The target is the YNCE-like beta-propeller domain-containing protein from Cryobacterium.

Target sequence: MVARTIWVANEDGDSLTAIDASTNTVATTHTGVDSPHNVRATQGAQSIWAASGKTSITVEIDSQTNAANGESATGAMPAHVIVTPDETRPYTTNNADHTVSAVDIATMTTIATIPVGDGPHGLRPSPDGKTIYVANNNGTTLGVIDTATNTQIDEIEVGKLPAQLAFSPDGDFV

Starting binder, 69 residues: RLPFDLEEVLAQVRANVPDVGDKRIPEPGSRYDLFAEARRVNGLIVSDIDLYDRERGRELSIVVFEPDN

Predicted starting complex, target first:
Amino acid sequence: MVARTIWVANEDGDSLTAIDASTNTVATTHTGVDSPHNVRATQGAQSIWAASGKTSITVEIDSQTNAANGESATGAMPAHVIVTPDETRPYTTNNADHTVSAVDIATMTTIATIPVGDGPHGLRPSPDGKTIYVANNNGTTLGVIDTATNTQIDEIEVGKLPAQLAFSPDGDFV
Amino acid sequence: RLPFDLEEVLAQVRANVPDVGDKRIPEPGSRYDLFAEARRVNGLIVSDIDLYDRERGRELSIVVFEPDN
């Protein structure tokens, strides 16, 4: 059922697509997710989250039913989305607004808009979920967000960040 | 129909990423820069994959669910 499924952020096709890889057929298409830049599963993989760049929302999809569960407003041009390990708090980087949106899943509402550096793109939670690291791709810094306060508490000078740094699975970008 | 070769991407992920764990996949000369985080959950291997298509100059984001065998 959920096994052999591939979710594709179809940015130029203005859709989020689920592919049944056992048959190589499209199982589901979400056309309400416009110009999605990024898709990511929660830690327990019961949900998929996507950033919808053209409509400035982030969307939760049920990974078992492939149905959209809900959405929350973001800032301009959301790029990446991650969810804290406890699966309560999605964060999105709003590349054009230079902010990060924090979403509360229980209410499906955006509870903070957090100023960060220039052109935020990639982001990663710390393993304990207390910190979000943000790659400011148009600048030279890595932003540090405290998830308890939803504020940027530090900005680490790292020099010019390459684009792939924003996608690195390694959290040791200093 | 896919904007990428699925078999090529999956082969690169499996060859260059351990069974679980976050890994950068630096492959000089390959078409894709591939960054993957994979985990075992509920009898599945779930992979969050971000790739940069060097031929198109484009980023592509996918999530893969596959049996844990």
């Amino acid at each position: 059922m959920v096994a052999r499924t591939i979710w594709v952020a179809n940015e130029d096709g203005d859709s989020l697509t689920a592919i049944d890889a056992s048959t190589n057929t499209v199982a589901t298409t979400h056309t309400g997710v416009d110009s999605p830049h990024n898709v990511r599963a929660t830690q327990g993989a019961q949900s998929i989250w996507a950033a919808s760049g053209k409509t400035s929302i982030t969307v939760e999809i049920d990974s078992q039913t492939n149905a959209a569960n809900g959405e929350s407003a973001t800032g301009a041009m959301p790029a990446h989305v991650i969810v804290t390990p406890d699966e309560t708090r999605p964060y999105t980087t709003n590349n054009a607004d230079h902010t990060v949106s924090a979403v509360d899943i229980a209410t499906m509402t955006t509870i903070a808009t957090i100023p960060v550096g220039d052109g935020p793109h990639g982001l990663r939670p710390s393993p304990d979920g207390k910190t979000i690291y943000v790659a400011n791709n148009n600048g030279t810094t890595l932003g540090v967000i405290d998830t308890a306060t939803n504020t940027q508490i530090d900005e680490i000078e790292v020099g010019k960040l390459p684009a792939q740094l924003a996608f690195s699975p390694d959290g040791d970008f200093v | 129909r896919l904007p990428f070769d699925l078999e090529e991407v999956l082969a690169q992920v499996r060859a260059n990423v351990p069974d679980v764990g976050d890994k950068r996949i630096p492959e000089p000369g390959s078409r894709y820069d591939l960054f993957a985080e994979a985990r075992r959950v509920n009898g599945l291997i779930v992979s969050d994959i971000d790739l940069y298509d060097r031929e198109r100059g484009r980023e592509l984001s996918i999530v893969v669910f596959e049996p844990d065998n």

Every structure and every outcome described here is a prediction model's reading of the interface, not a laboratory measurement.

## Round 1: Asp22Leu and Glu59Asp

The starting design is the first reference. Two substitutions are made together. The binder's Asp22, in a loop, has no steady contact with the target. Its Glu59, on the third strand, hydrogen-bonds to the target's His37 and His121 and packs against His37. In simulations of the complex, the double variant binds far less favorably than the reference, which is retained. The model finds no pose it trusts, so there are no new contacts to read. Aspartate keeps the negative charge of glutamate but is shorter, which may leave the histidines harder to reach; the pair does not show which substitution is responsible.

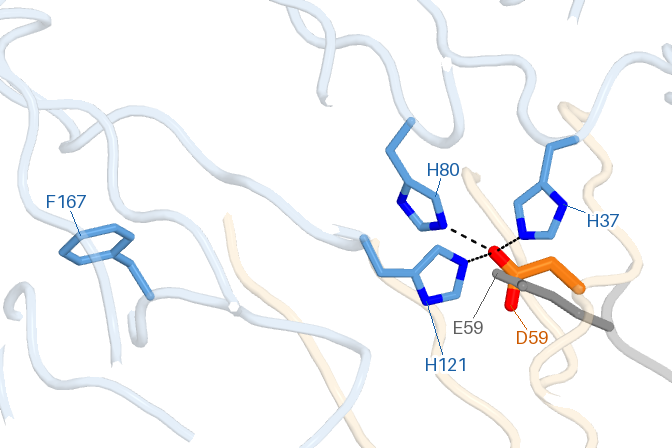
Glu59Asp near the target's His37, His80 and His121, with the old side chain in gray, the new one in orange and target residues in blue. Each close-up shows one of several predicted models, with close polar atoms joined by dashes; the text counts only contacts that most of the models share.

## Round 2: Asp22Trp

The same loop position, idle against the target in the reference, now receives a tryptophan on its own. With this substitution, binding to the target is predicted to go down, and the reference stands. Trp22 does find partners, packing on the target's Arg40, Arg124 and Gln164, but the whole pose shifts. The binder's Glu37 loses its salt bridge with the target's Arg40, and Leu44 leaves the target's Val2 and Ala3. A plausible reading is that so large a side chain earns its contacts at the expense of established ones.

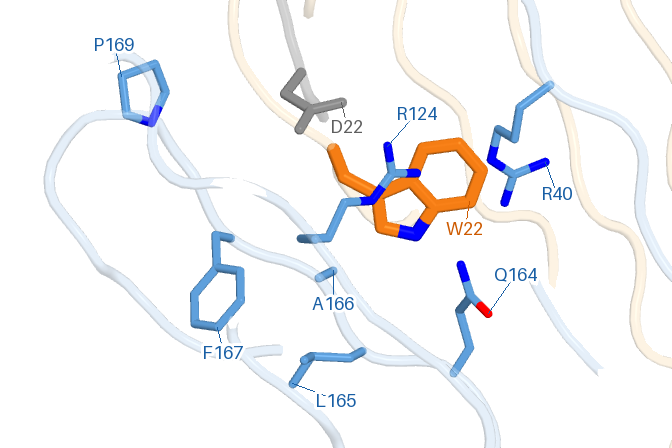
Asp22Trp beside the target's Arg40, Arg124 and Gln164.

## Round 3: Leu60Gln

Leu60 sits on the binder's third strand and only brushes the target's Val8 and Ala9. Glutamine replaces it. The effect on the binder's predicted hold on the target is a looser one, and the reference is unchanged. Gln60 gains a hydrogen bond to the backbone of the target's Ala9, yet nearby the binder's Phe65 loses its backbone pairing with the target's Arg4 and its packing on Val2. The new bond evidently does not compensate, perhaps because a polar amide suits the greasy surroundings of Val8 and Ala9 less well than leucine.

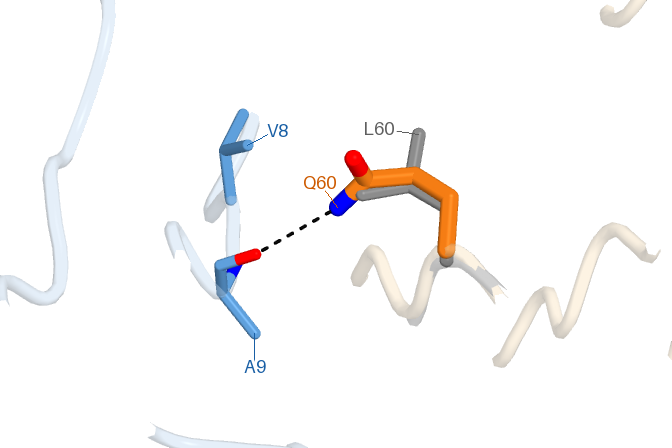
Leu60Gln over the target's Val8 and Ala9.

## Round 4: Ile62Ser

Ile62, two residues further along the same strand, packs on the target's Val8. Serine takes its place. The substitution scores as a predicted loss, and the reference is kept. Ser62 still lies against Val8, and the binder's Glu7 and Asp50 pick up polar contacts with the target's Arg4 and Gln164. The likely cost is hydrophobic: serine is small and polar, and offers Val8 much less greasy surface than isoleucine.

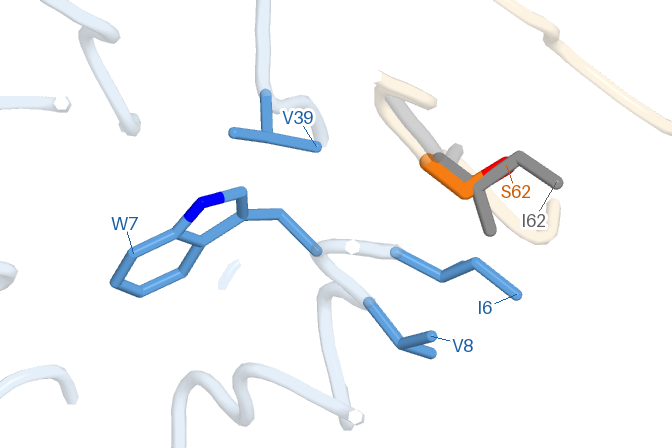
Ile62Ser near the target's Ile6, Trp7, Val8 and Val39.

## Round 5: Phe65Trp

Phe65, near the end of the third strand, packs on the target's Val2, Trp7, Ala45, Ile48 and Ser63, and its backbone pairs with Arg4 and Thr5. Tryptophan replaces it. The substitution is best thought of as a predicted downgrade to binding, so phenylalanine remains in the reference. Trp65 keeps most of the packing and adds Ala41, but pairs only with Thr5, while the binder's Leu44 and Pro67 both lose the target's Ala3. The larger aromatic ring may simply be too bulky here.

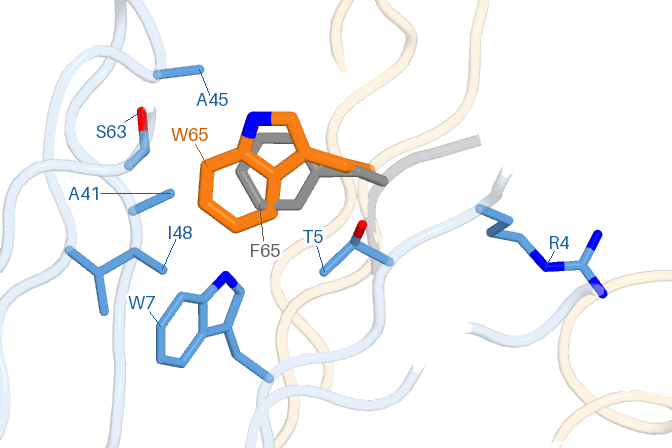
Phe65Trp among the target's Thr5, Trp7, Ala45, Ile48 and Ser63.

## Round 6: Lys23His and Phe65Leu

Position 65 changes again, this time to leucine, together with a loop substitution. Phe65 has the contacts described in the previous round; Lys23 grazes the target's Pro169. The expected effect on affinity is strongly beneficial, and both substitutions are carried forward in a new reference. His23 has no steady contact. Leu65 packs only on Ile48 and pairs with Thr5, so the contacts at the substituted positions shrink and do not explain the gain. What changes is the pose: the binder's Phe4 now packs on the target's Arg4, and its Val9 and Gln12, on the helix, reach Ile6. The smaller leucine may permit this shift, but neither substitution is isolated.

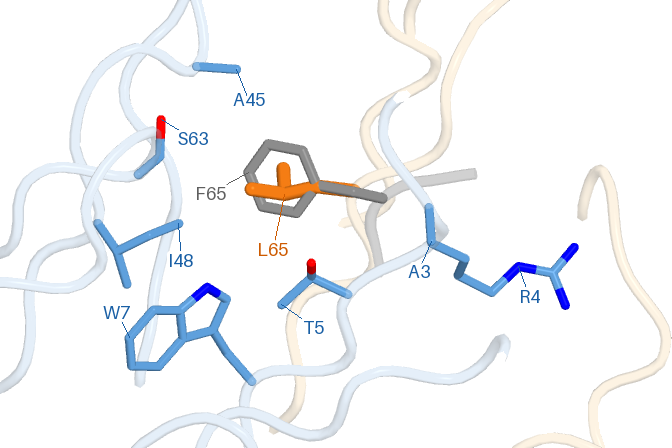
Phe65Leu near the target's Arg4, Thr5, Trp7, Ala45 and Ile48.

## Round 7: Asp19Leu and Gly57Gln

Asp19, in the loop after the helix, hydrogen-bonds to the target's Asn10. Gly57, beside the third strand, has no steady contact. Both are replaced at once. In simulations, this variant binds far less favorably than the reference, which is retained. Neither Leu19 nor Gln57 finds a steady partner, the pose shifts, and Phe4, Val9 and Gln12 lose the contacts gained in the previous round. The binder's Arg14 also ends up close to the target's Arg4, a meeting of like charges. Leucine's side chain cannot hydrogen-bond to Asn10, which may contribute, though the two substitutions cannot be separated.

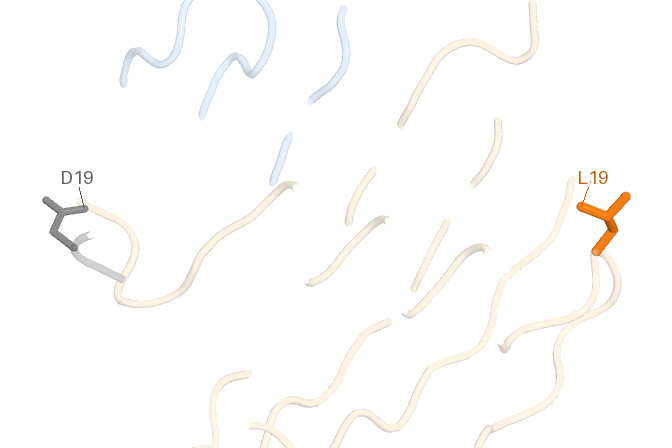
Asp19Leu, with the old binder laid onto the new pose; no target residue is close enough to be drawn.

## Round 8: Glu66Ala

Glu66, near the binder's C-terminal end, packs on the target's Arg4 and forms a salt bridge with it. Alanine removes the charge. With this substitution, predicted binding goes down sharply, and the reference stays. Ala66 rests on the target's Met1 instead, and the pose shifts: Phe4 moves from Arg4 to Asn10 and Thr17, while Val9 and Gln12 leave Ile6. The probable reason is the loss of a negative charge facing the positive Arg4.

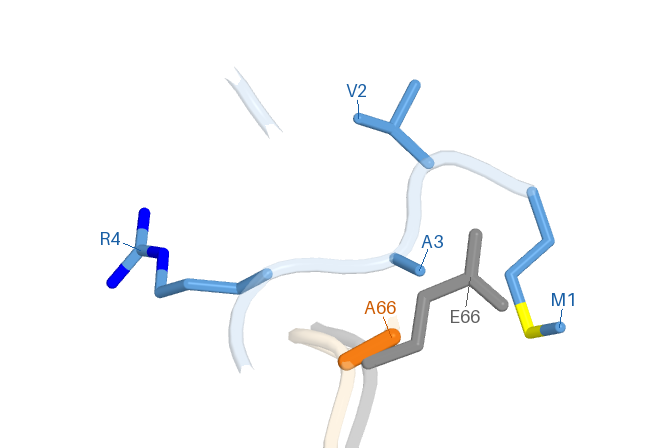
Glu66Ala next to the target's Met1, Val2, Ala3 and Arg4.

## Round 9: Gln12Glu and Leu65Arg

Gln12, on the helix, packs on the target's Ile6, Ala21 and Asn24 and hydrogen-bonds to the backbone of Ala21. Leu65 packs on Ile48 and pairs with Thr5. Both become charged. The binder's hold on the target is predicted to be much looser, and the reference is unchanged. Glu12 loses all steady contact. Arg65 keeps its pairing with Thr5 and gains hydrogen bonds to Ser63 and the backbone of Ala45, but the pose shifts and Phe4, Val9 and Val13 lose their partners. Charge placed near largely uncharged surface is a likely problem, without showing which substitution matters more.

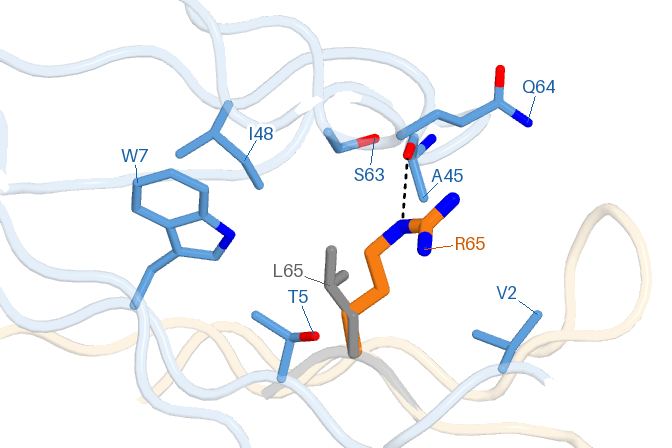
Leu65Arg near the target's Thr5, Ala45, Ile48 and Ser63.

## Round 10: Asn16Val

Asn16 lies on the helix, packing on the target's Ile19, Thr25 and Val26 and hydrogen-bonding to Asn24. Valine gives up that bond. The substitution scores as a predicted gain, and Val16 joins the reference. It packs on Ile19, Asn24, Thr25 and Val26, while the backbones of the binder's Pro18 and Asp19 now hydrogen-bond to the target's Asn10. A greasy side chain probably suits a patch containing Ile19 and Val26 better than a polar amide.

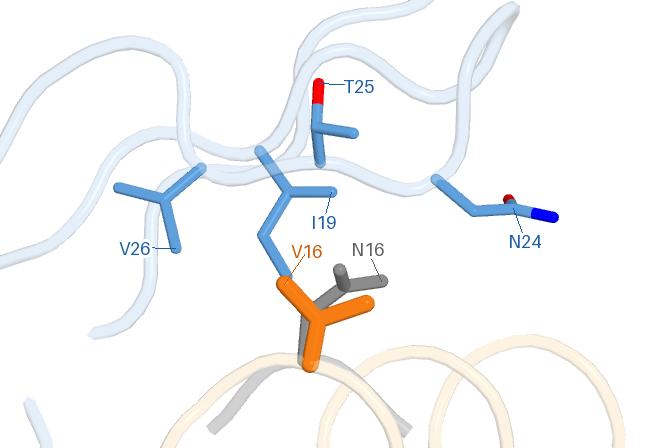
Asn16Val against the target's Ile19, Asn24, Thr25 and Val26.

## Round 11: Arg58Lys and Leu60Met

Arg58, on the third strand, forms salt bridges with the target's Glu11 and Asp12 and hydrogen-bonds to the backbone of Glu11. Leu60 brushes Val8, Ala9 and Asn10. Each is swapped for a similar residue. The pair is best thought of as a predicted downgrade, and the reference is kept. Lys58 holds its salt bridge with Asp12 but loses the one with Glu11, along with the backbone bond; Met60 packs on Val8. Lysine keeps the charge but has fewer hydrogen-bonding groups than arginine, which may account for part of the loss.

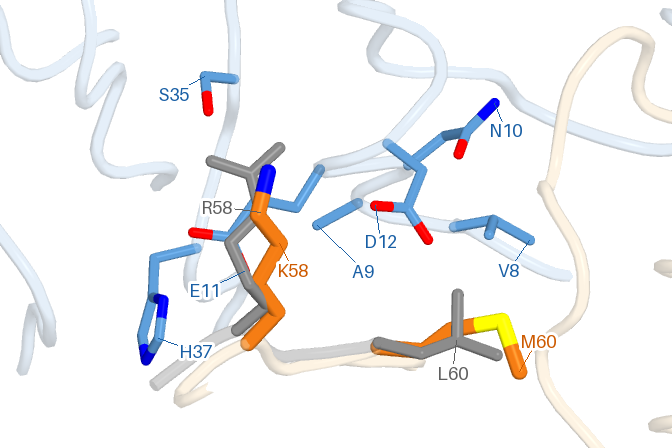
Arg58Lys and Leu60Met near the target's Val8, Ala9, Glu11 and Asp12.

## Round 12: Val16Asn and Leu65Phe

Both positions return to their starting residues, leaving His23 as the only difference from the starting design. Val16 packs on the target's Ile19, Asn24, Thr25 and Val26; Leu65 packs on Met1 and pairs with Thr5. The expected effect on affinity is strongly detrimental, and the reference stands. Phe65 recovers its broad packing on Trp7, Ala45, Ile48 and Ser63, but Asn16 has no steady contact, and Phe4, Val9 and Val13 lose theirs as the pose shifts. Losing the greasy contact at position 16 probably contributes; the share due to position 65 remains open.

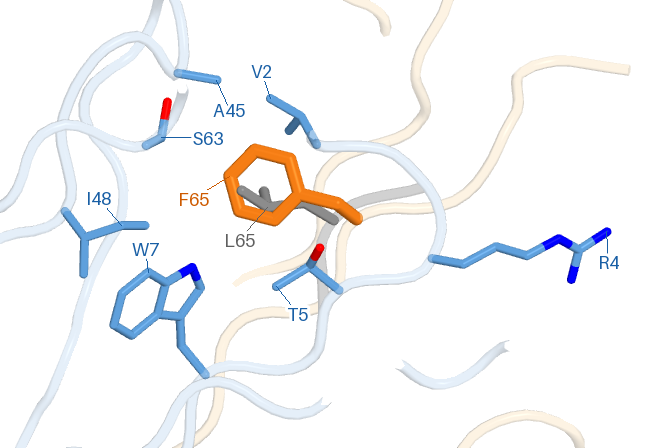
Leu65Phe among the target's Arg4, Thr5, Trp7, Ala45, Ile48 and Ser63.

## Round 13: Phe4Glu

Phe4, in the loop before the helix, packs on the target's Arg4. Glutamate offers an opposite charge instead of an aromatic ring. In simulations, the variant binds far less favorably than the reference, which is retained. Glu4 makes no steady contact; it is the neighboring Asp5 that forms a salt bridge with Arg4. The lost aromatic packing is the likeliest cost, and the new charge pair does not appear to repay it.

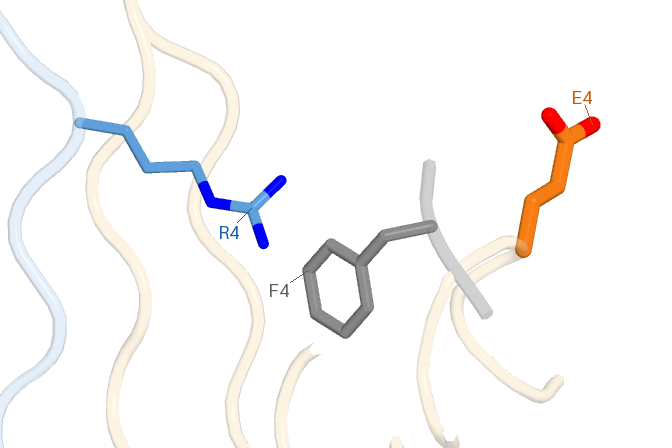
Phe4Glu beside the target's Arg4.

## Round 14: Arg39Ser

Arg39, on the binder's first strand, hydrogen-bonds to the backbone of the target's Thr42 and Gln43 and packs on Gln43. Serine replaces it. Predicted binding goes down, and the reference is unchanged. Ser39 touches nothing steadily, although the binder's Val41 moves onto Gln43. Serine is polar too, but is probably too short to make arginine's contacts.

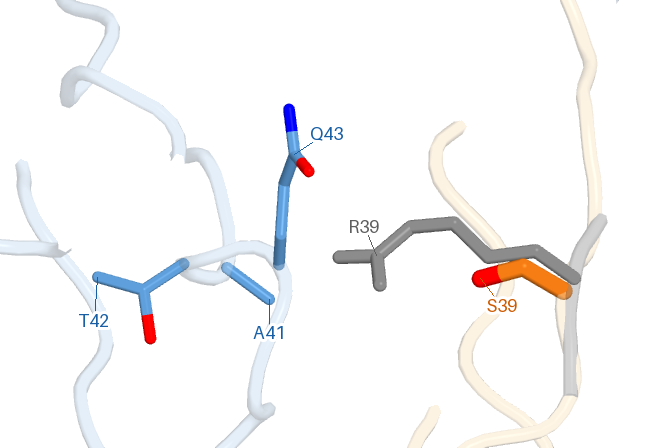
Arg39Ser near the target's Ala41, Thr42 and Gln43.

## Round 15: Val20Thr and Ile62Leu

Val20, in the loop after the helix, packs on the target's Asn10; Ile62 lightly touches Ile6, Trp7, Val8 and Val39. The two change together. The binder's hold on the target is predicted to be looser, and the reference stays. Thr20 only skims Asp12 and Gly13, while Leu62 packs on Val8. Elsewhere, Val17 leaves Thr17 and Ile19, and Pro18 loses its backbone bond to Asn10. Threonine's added polarity may weaken the loop's packing, but the pair leaves this unproven.

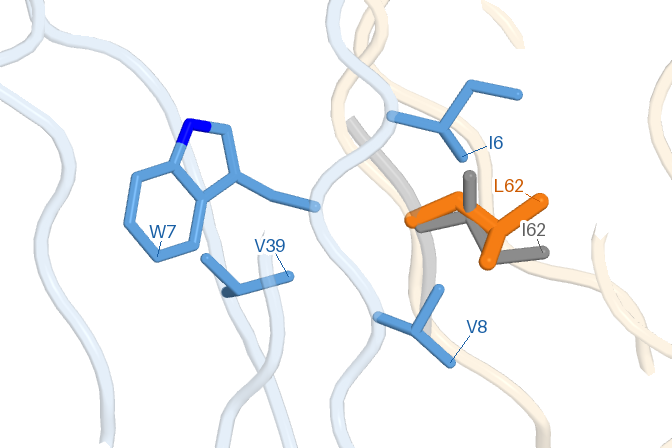
Ile62Leu near the target's Ile6, Trp7, Val8 and Val39.

## Round 16: Val20Ser

Position 20 now changes alone, from the valine that packs on the target's Asn10 to serine. The substitution scores as a predicted loss, and the reference is kept. Ser20 has no steady contact. As in the previous round, Val17 leaves Thr17 and Ile19 and Pro18 loses its bond to Asn10; the binder's Asp22 also comes close to the like-charged Asp12. A smaller, more polar side chain probably anchors this loop less well.

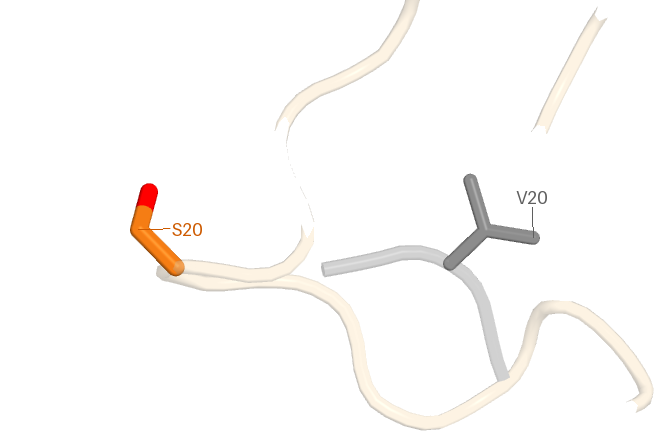
Val20Ser, with the old binder laid onto the new pose; no target residue is close enough to be drawn.

## Overall best and what the target favors

The best design is the reference set in Round 10: the starting binder with Asn16Val, Lys23His and Phe65Leu. It is predicted to bind far better than the starting design, in a confidently modelled pose.

Final binder: RLPFDLEEVLAQVRAVVPDVGDHRIPEPGSRYDLFAEARRVNGLIVSDIDLYDRERGRELSIVVLEPDN

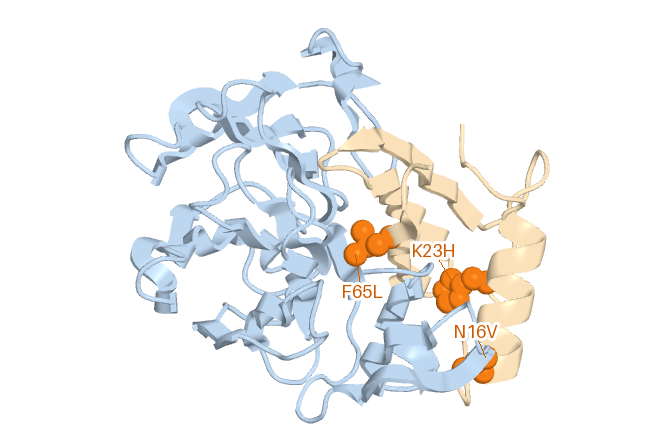
The whole final complex, with the target in pale blue, the binder in pale orange and the side chains that differ from the start as orange spheres.

The predictions favor a binder that engages this target with both its helix and its third strand. On the helix side, position 16 calls for a greasy side chain against Ile19 and Val26, and position 20 for valine rather than serine. Position 4 favors an aromatic ring over Arg4, not a negative charge.

The charged positions need the right length as well as the right sign. Glu66 matches Arg4, and Arg39 reaches the backbone of Thr42 and Gln43. Arg58 with Glu11 and Asp12, and Glu59 with the target's histidines, appear to follow the same rule, although both were varied only alongside another residue.

On the third strand, positions 60 and 62 favor greasy residues near Val8: the polar replacements score worse alone, while methionine and leucine were tried only in pairs. At position 65, tryptophan alone is unfavorable, and leucine appears in the best design, but its own contribution is never isolated. The backbone pairing of Ser61 and Val63 with the target's Ala9 and Trp7 runs through the final interface and was never tested directly.

What to avoid, on these predictions, is a bulky aromatic at position 22, the loss of charge at position 66, and polar replacements where the binder meets greasy surface. A new contact is not enough in itself: several variants gain one and still score worse, often as contacts elsewhere are lost.